This site on an ABM domain-containing protein from Venturiales mixes aromatic and aliphatic side chains with lysines and carboxylates, so a binder has to cover nonpolar surface without stranding the charges beside it. The binder here is an antibody Fv. All structures and binding effects below are computed by a structure prediction model; none is measured.

Target sequence: MAETEAVTLIAILSPKPGKKERVIELMKKIVDGVIANEMGALQYEMFEDINTQEICFVEKYADGAAQKLHENTAYFTESIGALVKEDLLSKDYELRFLKTTAGFHVRS

Starting Fv: VH: QVQLQQSGPELVKPGASVKISCKASGYTFNNSYINWVKQRPGQGLEWIGRIWPLYGSANYSEKFKGKATLTADKSSSTAYMHLSSLTSVDSAVYFCARPKGGWGIYGPLHYWGQGTSVTVSS VL: DILLTQSPAILSVSPGERVSLSCRASQSTDGFVHWYQQRTNGSPRPLIKYASQLLSGIPSRFSGSGSGTDFTLNINSVESEDIADYFCQQSYQAPLTFGAGTKLELK

In silico complex, binder last:
């Protein structure tokens, strides 16, 4: 994937029993930071899996530099730091990098 | 099973260059940083830098800028470190290592290669 | 750069002894400190992540503690297979840095 191409990814967090709301709280701080500061973040949405209580992100960045900037922000570091120090996940979170093959994002 | 297989030992003369390989298997190569670490005899470990294979972008310790160059070949799932202008202080064992899961720059280096010995002799 | 100072440099023990290895950071690491074991001619193996979290497959005689700048690795009852070098490492900021290590020897 070229550095100048848009980056699409999914992140999946698996909270330990009883920890989902705390995970959401910490991740909302990141969401707020992205909204306020990251013009290169074209999509940044947090979802709950209806069945599993996993927390899923759909993220899109203008390019690889924008994605790398996101990982180096203070609010990302602080919230991820809290997430790991409080031992809130049952397993390491997943990242899946995606390439659009078919379909559309928004019907216009 | 995650494995990092490094190229064999190198014996080289001062002023030469070497290129060490780190072939990855058992995971999606593009989705994890590959870190490089130097260990001289009787010395601690020194972080050289890391590369994100998906983008080919690297970060270096200031000490190793100009000495080390990190690259990745996505088609062969292999990371490389090129060391230039070798002197006796470059004689060391060099490791590649990666974190586990999605903990890019915050987690421990969970998986390690076996190490590549580089000896610079006059 | 964050300097990690380990003490003691060498620790001689008998099997069954309880030992504590110290790692002190030159500034706060926010708990992003990890511990590794390295046997002679081997690659480092992580034991403890984030100061206190034991990795899967590591014997329960190993434990970690600490916050801020002071961190400790404990081995509750040393076994002969534990003879190795032990390193702490911080991942709070680049460059990643390691302590010089503690060499655990058999008396």
């Amino acid at each position: 994937m070229a550095e100048t191409e848009a980056v699409t990814l999914i992140a999946i967090l698996s909270p330990k029993p009883g920890k989902k709301e705390r995970v959401i709280e910490l991740m909302k701080k990141i969401v707020d930071g992205v909204i306020a500061n990251e013009m290169g973040a074209l999509q940044y949405e947090m979802f709950e899996d209806i069945n599993t209580q996993e927390i899923c992100f759909v993220e899109k960045y203008a390019d690889g530099a924008a994605q790398k900037l996101h990982e180096n922000t203070a609010y990302f570091t602080e919230s991820i730091g809290a997430l790991v120090k409080e031992d809130l996940l049952s397993k390491d979170y997943e990242l899946r990098f995606l390439k659009t093959t078919a379909g559309f994002h928004v019907r216009s | 099973q995650v494995q990092l297989q490094q190229s064999g030992p190198e014996l080289v003369k001062p002023g030469a260059s070497v290129k060490i390989s780190c072939k990855a298997s058992g995971y999606t190569f593009n989705n994890s940083y590959i870190n490089w670490v130097k260990q001289r005899p009787g010395q601690g470990l020194e972080w050289i830098g890391r590369i994100w294979p998906l983008y080919g972008s690297a970060n270096y310790s200031e000490k190793f800028k100009g000495k080390a160059t990190l690259t990745a070949d996505k088609s062969s799932s292999t990371a490389y470190m090129h060391l230039s202008s070798l002197t006796s202080v470059d004689s060391a064992v060099y490791f590649c290592a990666r974190p586990k899961g999605g903990w890019g720059i915050y987690g421990p280096l969970h998986y390690w290669g076996q190490g590549t010995s580089v000896t610079v002799s006059s | 750069d964050i300097l990690l100072t380990q003490s003691p440099a060498i620790l001689s023990v008998s099997p069954g002894e309880r030992v504590s290895l110290s790692c002190r950071a030159s500034q706060s690491t926010d708990g992003f400190v990890h511990w590794y074991q390295q046997r002679t001619n081997g690659s480092p193996r992580p034991l403890i992540k984030y100061a206190s979290q034991l990795l899967s497959g590591i014997p329960s005689r190993f434990s970690g503690s600490g916050s801020g700048t002071d961190f400790t690795l404990n081995i509750n009852s040393v076994e002969s297979e534990d003879i190795a070098d032990y390193f702490c490492q911080q991942s709070y900021q680049a460059p990643l840095t390691f302590g010089a290590g503690t060499k655990l020897e058999l008396k």

Binder residues carry H: for the heavy chain or L: for the light, and target residues have no prefix. Numbering is sequential along each chain.

At the start, H:Asn31, H:Trp52 and H:Leu54 gather around strand residue Phe97. H:Trp103 lies against Ile80, Leu83 and Tyr93, and H:Tyr106 against helix residues Phe76, Thr77 and Ile80. The light chain covers Gly81, Val84, Lys85 and Asp87.

L:Asp30Tyr/L:Gln53Gly makes predicted binding far weaker. In the parent, L:Asp30 of CDR-L1 holds Lys85 through a salt bridge and a backbone hydrogen bond, while L:Gln53 of CDR-L2 bonds to the Val84 backbone and touches Asp87. The mutations remove the charge and the amide, either of which could matter, but the variant cannot be placed reliably on the target. The starting design remains the parent.

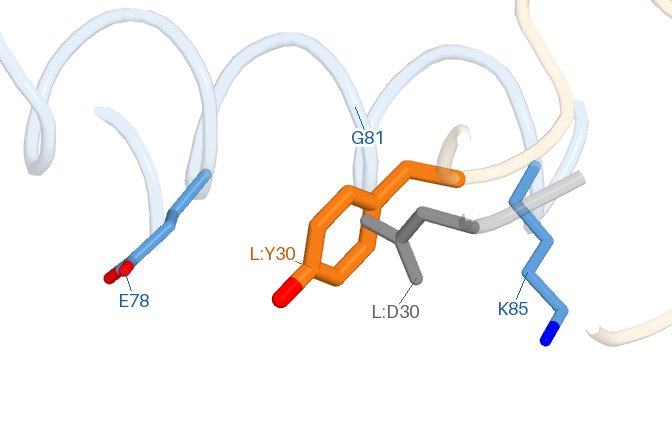
L:Asp30Tyr is shown with the old side chain gray, the new one orange, and target residues Glu78, Gly81 and Lys85 blue. Only one of the repeated predictions is pictured each time, with dashes for its possible hydrogen bonds; the text goes by what most predictions agree on, which may be fewer bonds.

H:Leu54Arg/H:Gly102His makes predicted binding far stronger and becomes the parent. In CDR-H3, glycine offers only a backbone hydrogen bond to Tyr93, whereas histidine rests against Tyr93 and Leu95, plausibly filling empty space. The CDR-H2 arginine keeps leucine's contact with Phe97 but leaves Met1. Nearby, H:Trp52 shifts from Phe97 to Lys68 and Glu71, and H:Tyr55 gains a hydrogen bond to Gln67. Neither mutation can be credited alone.

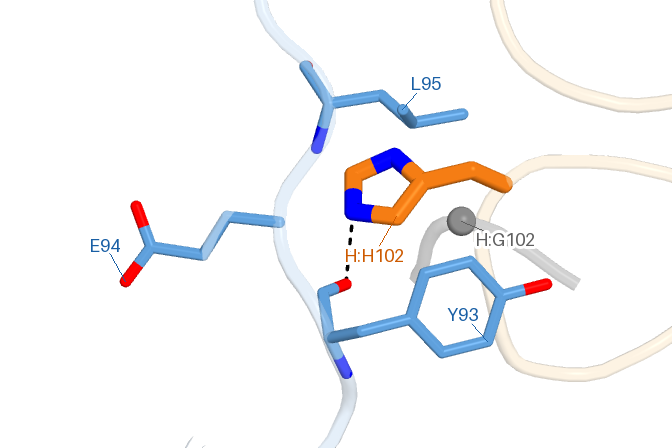
H:Gly102His is shown beside Tyr93, Glu94 and Leu95.

With H:Ser57Asp/H:His102Tyr, predicted binding is essentially unchanged, and the parent stays. The CDR-H2 serine's hydrogen bond to Lys68 becomes a salt bridge, and tyrosine keeps histidine's contacts while bonding to Glu71. However, H:Trp52 loses Lys68 and Glu71, which may cancel those gains.

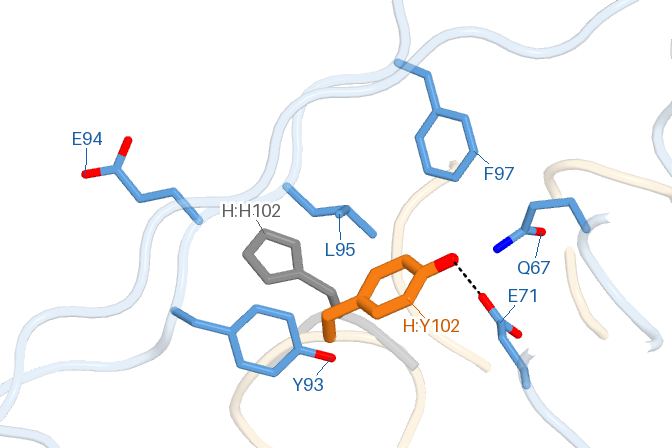
H:His102Tyr appears among Gln67, Glu71, Tyr93, Leu95 and Phe97.

H:Asn31Asp/H:Ile105Val weakens predicted binding and is dropped. The CDR-H1 asparagine grazes Leu95 and Phe97, the aspartate only Phe97, and neither residue at H:105 has a lasting contact. H:Trp52 slips off Lys68, but these small changes do not clearly explain the result.

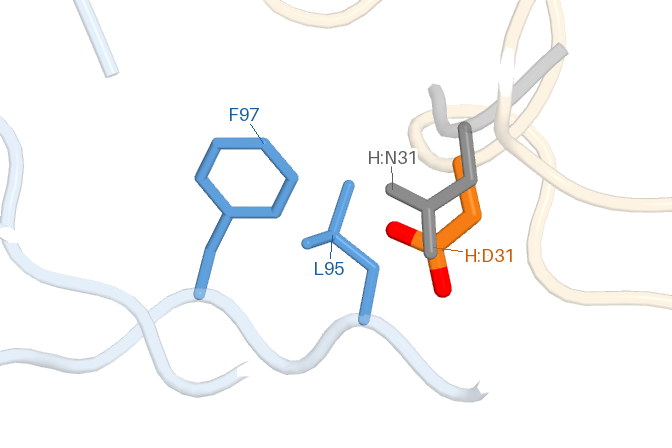
H:Asn31Asp is drawn with Leu95 and Phe97.

For H:His102Phe/H:Tyr106Arg, predicted binding is far weaker, so the parent stands. Phenylalanine retains Tyr93 and Leu95 and adds Glu94, while arginine keeps tyrosine's contact with Thr77 and adds a hydrogen bond. The cost may lie in CDR-H2, where H:Trp52 loses Lys68 and Glu71 and H:Tyr55 loses Lys68.

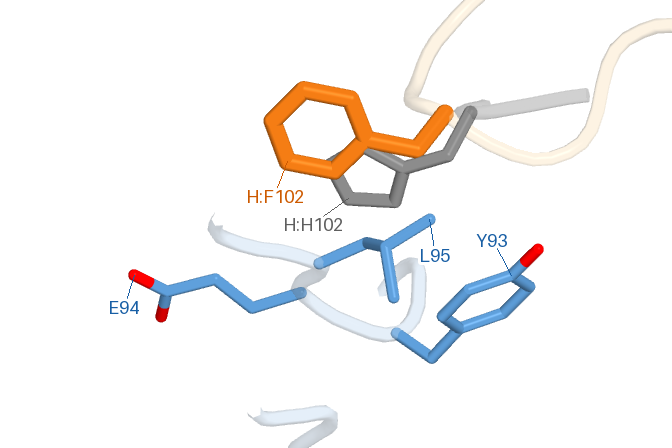
H:His102Phe is shown next to Tyr93, Glu94 and Leu95.

H:Asn30Thr/H:Ser57Asp strengthens predicted binding, and both mutations carry forward. Aspartate again turns the hydrogen bond with Lys68 into a salt bridge, this time without displacing H:Trp52. The backbones of H:His102 and H:Trp103 also gain hydrogen bonds to Tyr93. Position H:30 has no persistent contact before or after, so charge pairing is the likelier explanation, though threonine could act indirectly.

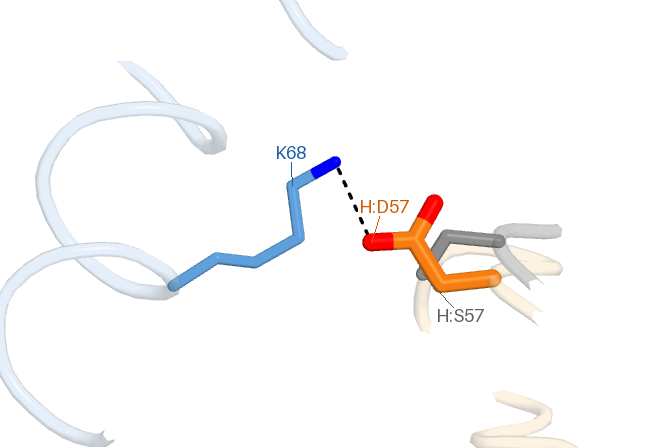
H:Ser57Asp is drawn with Lys68.

H:Lys100Ser/H:Ile105Leu/L:Ala94Leu gives stronger predicted binding and takes over as parent. Where lysine only leans on Asp92, serine forms a hydrogen bond, suggesting that a short donor fits this spot. H:Leu105 now brushes Thr77, while L:94 in CDR-L3 stays unengaged. Elsewhere, L:Gln53 regains its bond to the Val84 backbone and H:Tyr106 leaves Ile80. Each mutation's share is unresolved.

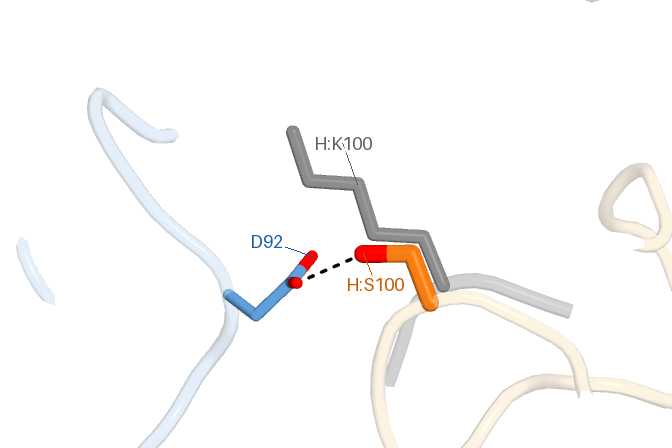
H:Lys100Ser is shown beside Asp92.

With H:Tyr106Lys/H:Gly107Leu, predicted binding is stronger, and the pair is kept. Lysine retains tyrosine's contact with Gly81 but gives up Thr77, while leucine reaches Val84 from a previously unengaged position. L:Tyr50 adds contact with Lys85. Better nonpolar coverage of this helix may outweigh the hydrogen bonds lost by H:Ser100 and L:Gln53.

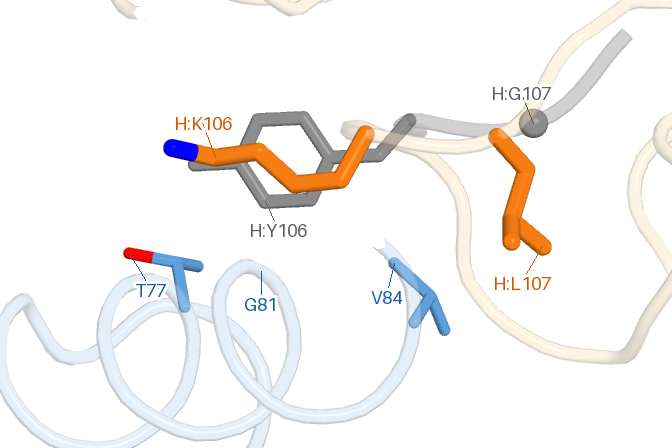
H:Tyr106Lys/H:Gly107Leu appears with Thr77, Gly81 and Val84.

H:Trp52Phe/H:Lys106Tyr/L:Asp30His yields weaker predicted binding and is set aside. Tyrosine reaches beyond Gly81 to Thr77 and Ile80. Against that, phenylalanine merely skims Lys68 where tryptophan covers Lys68 and Glu71, and histidine keeps the backbone bond to Lys85 without the salt bridge. Losses at these target lysines probably exceed any gain on the helix.

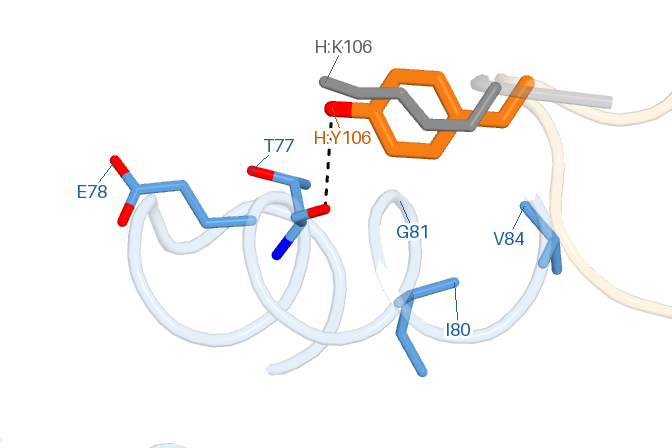
H:Lys106Tyr is drawn among Thr77, Glu78, Ile80, Gly81 and Val84.

After H:Leu107Gly/L:Tyr50Thr, predicted binding is weaker, and the parent is retained. Both original side chains lie against Val84; glycine hardly reaches it, and the CDR-L2 threonine touches only Lys85. A new salt bridge from L:Lys49 to Asp87 apparently cannot make up for uncovering the valine.

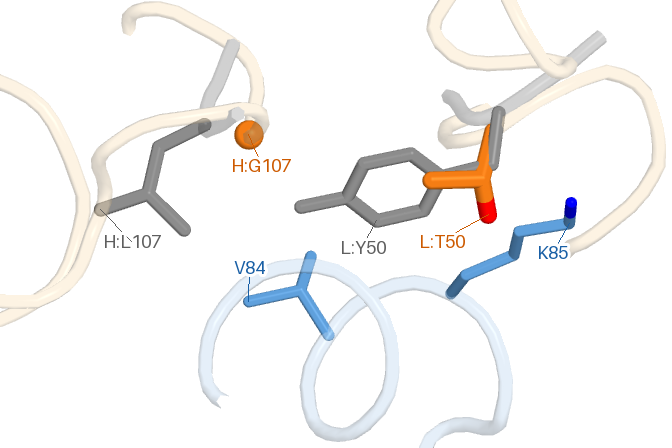
H:Leu107Gly/L:Tyr50Thr is shown with Val84 and Lys85.

H:Lys106Gln/L:Gly31Glu weakens predicted binding and is not kept. Glutamine trades lysine's Gly81 contact for a hydrogen bond to the Thr77 backbone. Glutamate, like the glycine before it, only grazes Lys85 and forms no salt bridge. Meanwhile H:Leu107 leaves Val84 and L:Asp30 loses its backbone bond to Lys85, so disturbed neighbors may be responsible.

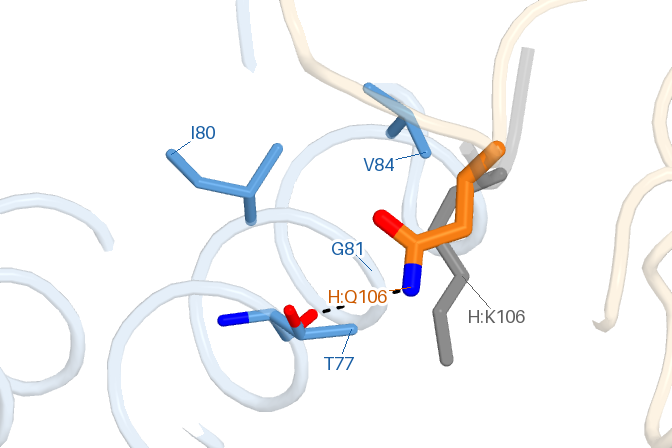
H:Lys106Gln appears beside Thr77, Ile80, Gly81 and Val84.

H:Trp103Val/L:Asp30Trp leaves predicted binding far weaker and is discarded. The parent's H:Trp103 spans Phe76, Ile80, Val84 and Tyr93, a hydrophobic patch that valine is probably too small to cover. Tryptophan at L:30 also adds bulk and removes the charge paired with Lys85. The variant's position on the target is too uncertain to assign new contacts.

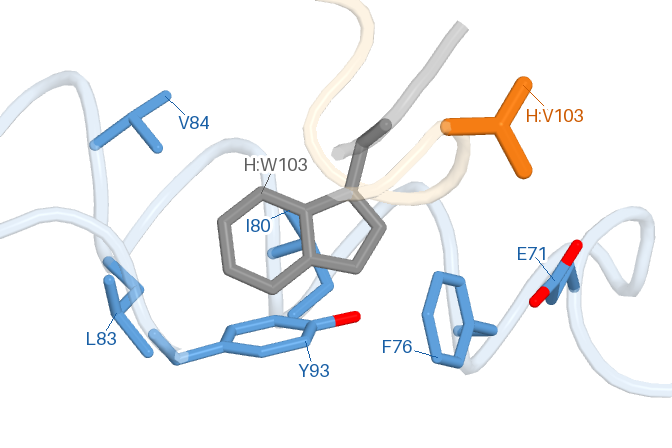
H:Trp103Val is drawn among Phe76, Ile80, Leu83, Val84 and Tyr93.

For H:Trp52Val/L:Asp30Gln, predicted binding is weaker, and the parent stays. Valine loses tryptophan's hold on Lys68 and Glu71. Glutamine preserves the backbone bond to Lys85 but, being neutral, forms no salt bridge. This again suggests a need for a large ring at H:52, an acid at L:30, or both.

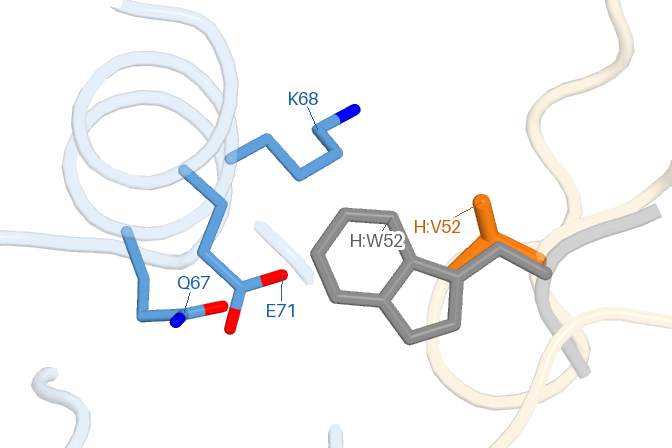
H:Trp52Val is shown near Gln67, Lys68 and Glu71.

H:Asn31Ile/H:His102Ala produces far weaker predicted binding and is dropped. In the current parent, H:Asn31 hydrogen-bonds to the Leu95 backbone, and H:His102 bonds to Glu71 while lying against Tyr93 and Leu95. Isoleucine touches Leu95 without the bond, and alanine keeps only Tyr93. H:Arg54 picks up Gln67 and a salt bridge to Glu71, seemingly too little to compensate.

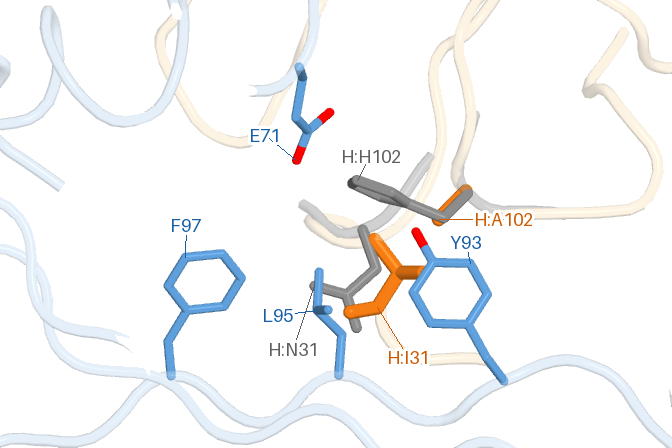
H:Asn31Ile/H:His102Ala appears with Glu71, Tyr93, Leu95 and Phe97.

With H:Asp57Asn/L:Tyr50Ser, predicted binding is weaker, so neither mutation is adopted. Asparagine removes a like charge near Glu3 and still touches Lys68, but forfeits the salt bridge. Serine scarcely reaches Val84 and Lys85, which tyrosine covers. Either loss could account for the outcome.

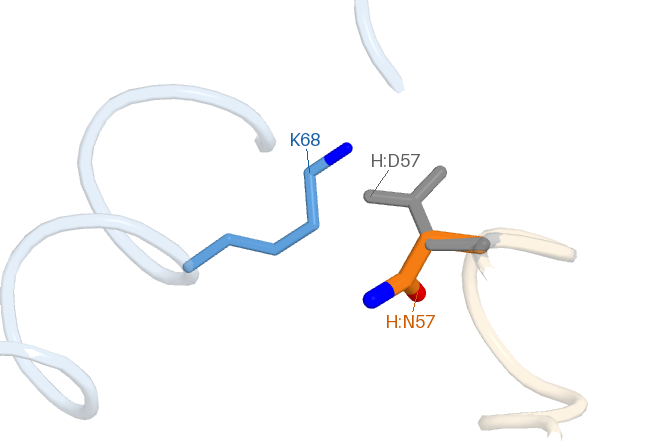
H:Asp57Asn is drawn beside Lys68.

H:Arg54Leu/L:Tyr50Trp makes predicted binding far weaker, and the parent stands. Leucine touches Phe97 as arginine does. Tryptophan keeps Val84 but loses Lys85, and H:Leu107 comes off Val84, perhaps crowded by the larger ring. Losing arginine's charge may also matter, since the contacts only partly explain so large a drop.

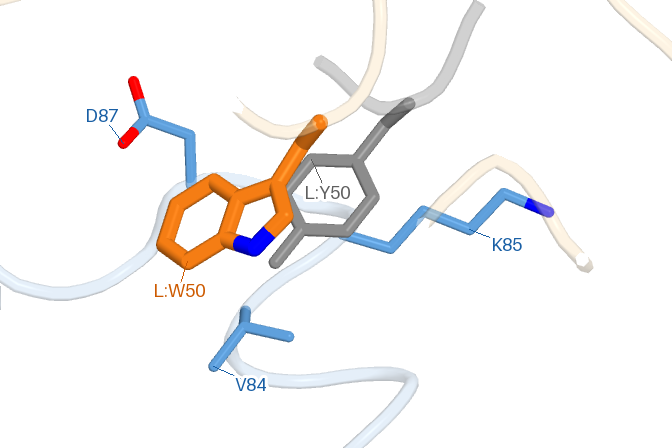
L:Tyr50Trp is shown with Val84, Lys85 and Asp87.

The best design overall is the parent established by H:Tyr106Lys/H:Gly107Leu, which also carries H:Asn30Thr/H:Leu54Arg/H:Ser57Asp/H:Lys100Ser/H:Gly102His/H:Ile105Leu/L:Ala94Leu. Its predicted binding is far stronger than that of the starting Fv, and its interface is modelled with confidence.

Final Fv: VH: QVQLQQSGPELVKPGASVKISCKASGYTFTNSYINWVKQRPGQGLEWIGRIWPRYGDANYSEKFKGKATLTADKSSSTAYMHLSSLTSVDSAVYFCARPSGHWGLKLPLHYWGQGTSVTVSS VL: DILLTQSPAILSVSPGERVSLSCRASQSTDGFVHWYQQRTNGSPRPLIKYASQLLSGIPSRFSGSGSGTDFTLNINSVESEDIADYFCQQSYQLPLTFGAGTKLELK

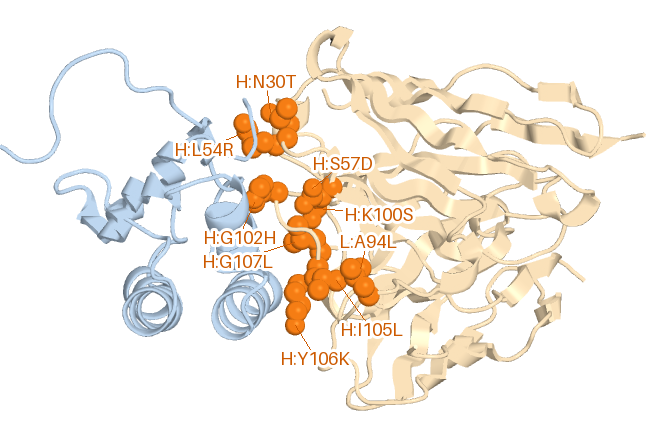
The whole final complex is shown with the target pale blue, the binder pale orange, and side chains that differ from the start as orange spheres.

Because every variant combines mutations, the preferences at single positions are inferences. The predictions favor a nonpolar center, with tryptophan at H:103 over Phe76, Ile80 and Tyr93, and H:Leu107 and L:Tyr50 sharing Val84. They favor a ring with a polar group at H:102, between Glu71, Tyr93 and Leu95: histidine has the best support, and tyrosine appears tolerated. Around this center, they favor aspartates at H:57 and L:30 to pair with Lys68 and Lys85, tryptophan at H:52 across Lys68 and Glu71, and an amide at H:31 for the Leu95 backbone. H:Arg54 and H:Lys106 accompany predicted gains, though their own roles are less clear.

The predictions disfavor neutralizing those aspartates, shrinking H:Trp52, H:His102, H:Trp103 or H:Leu107, and making L:Tyr50 either smaller or bulkier. They also give no reward for a new hydrogen bond or salt bridge that comes with lost packing at Lys68 or Val84.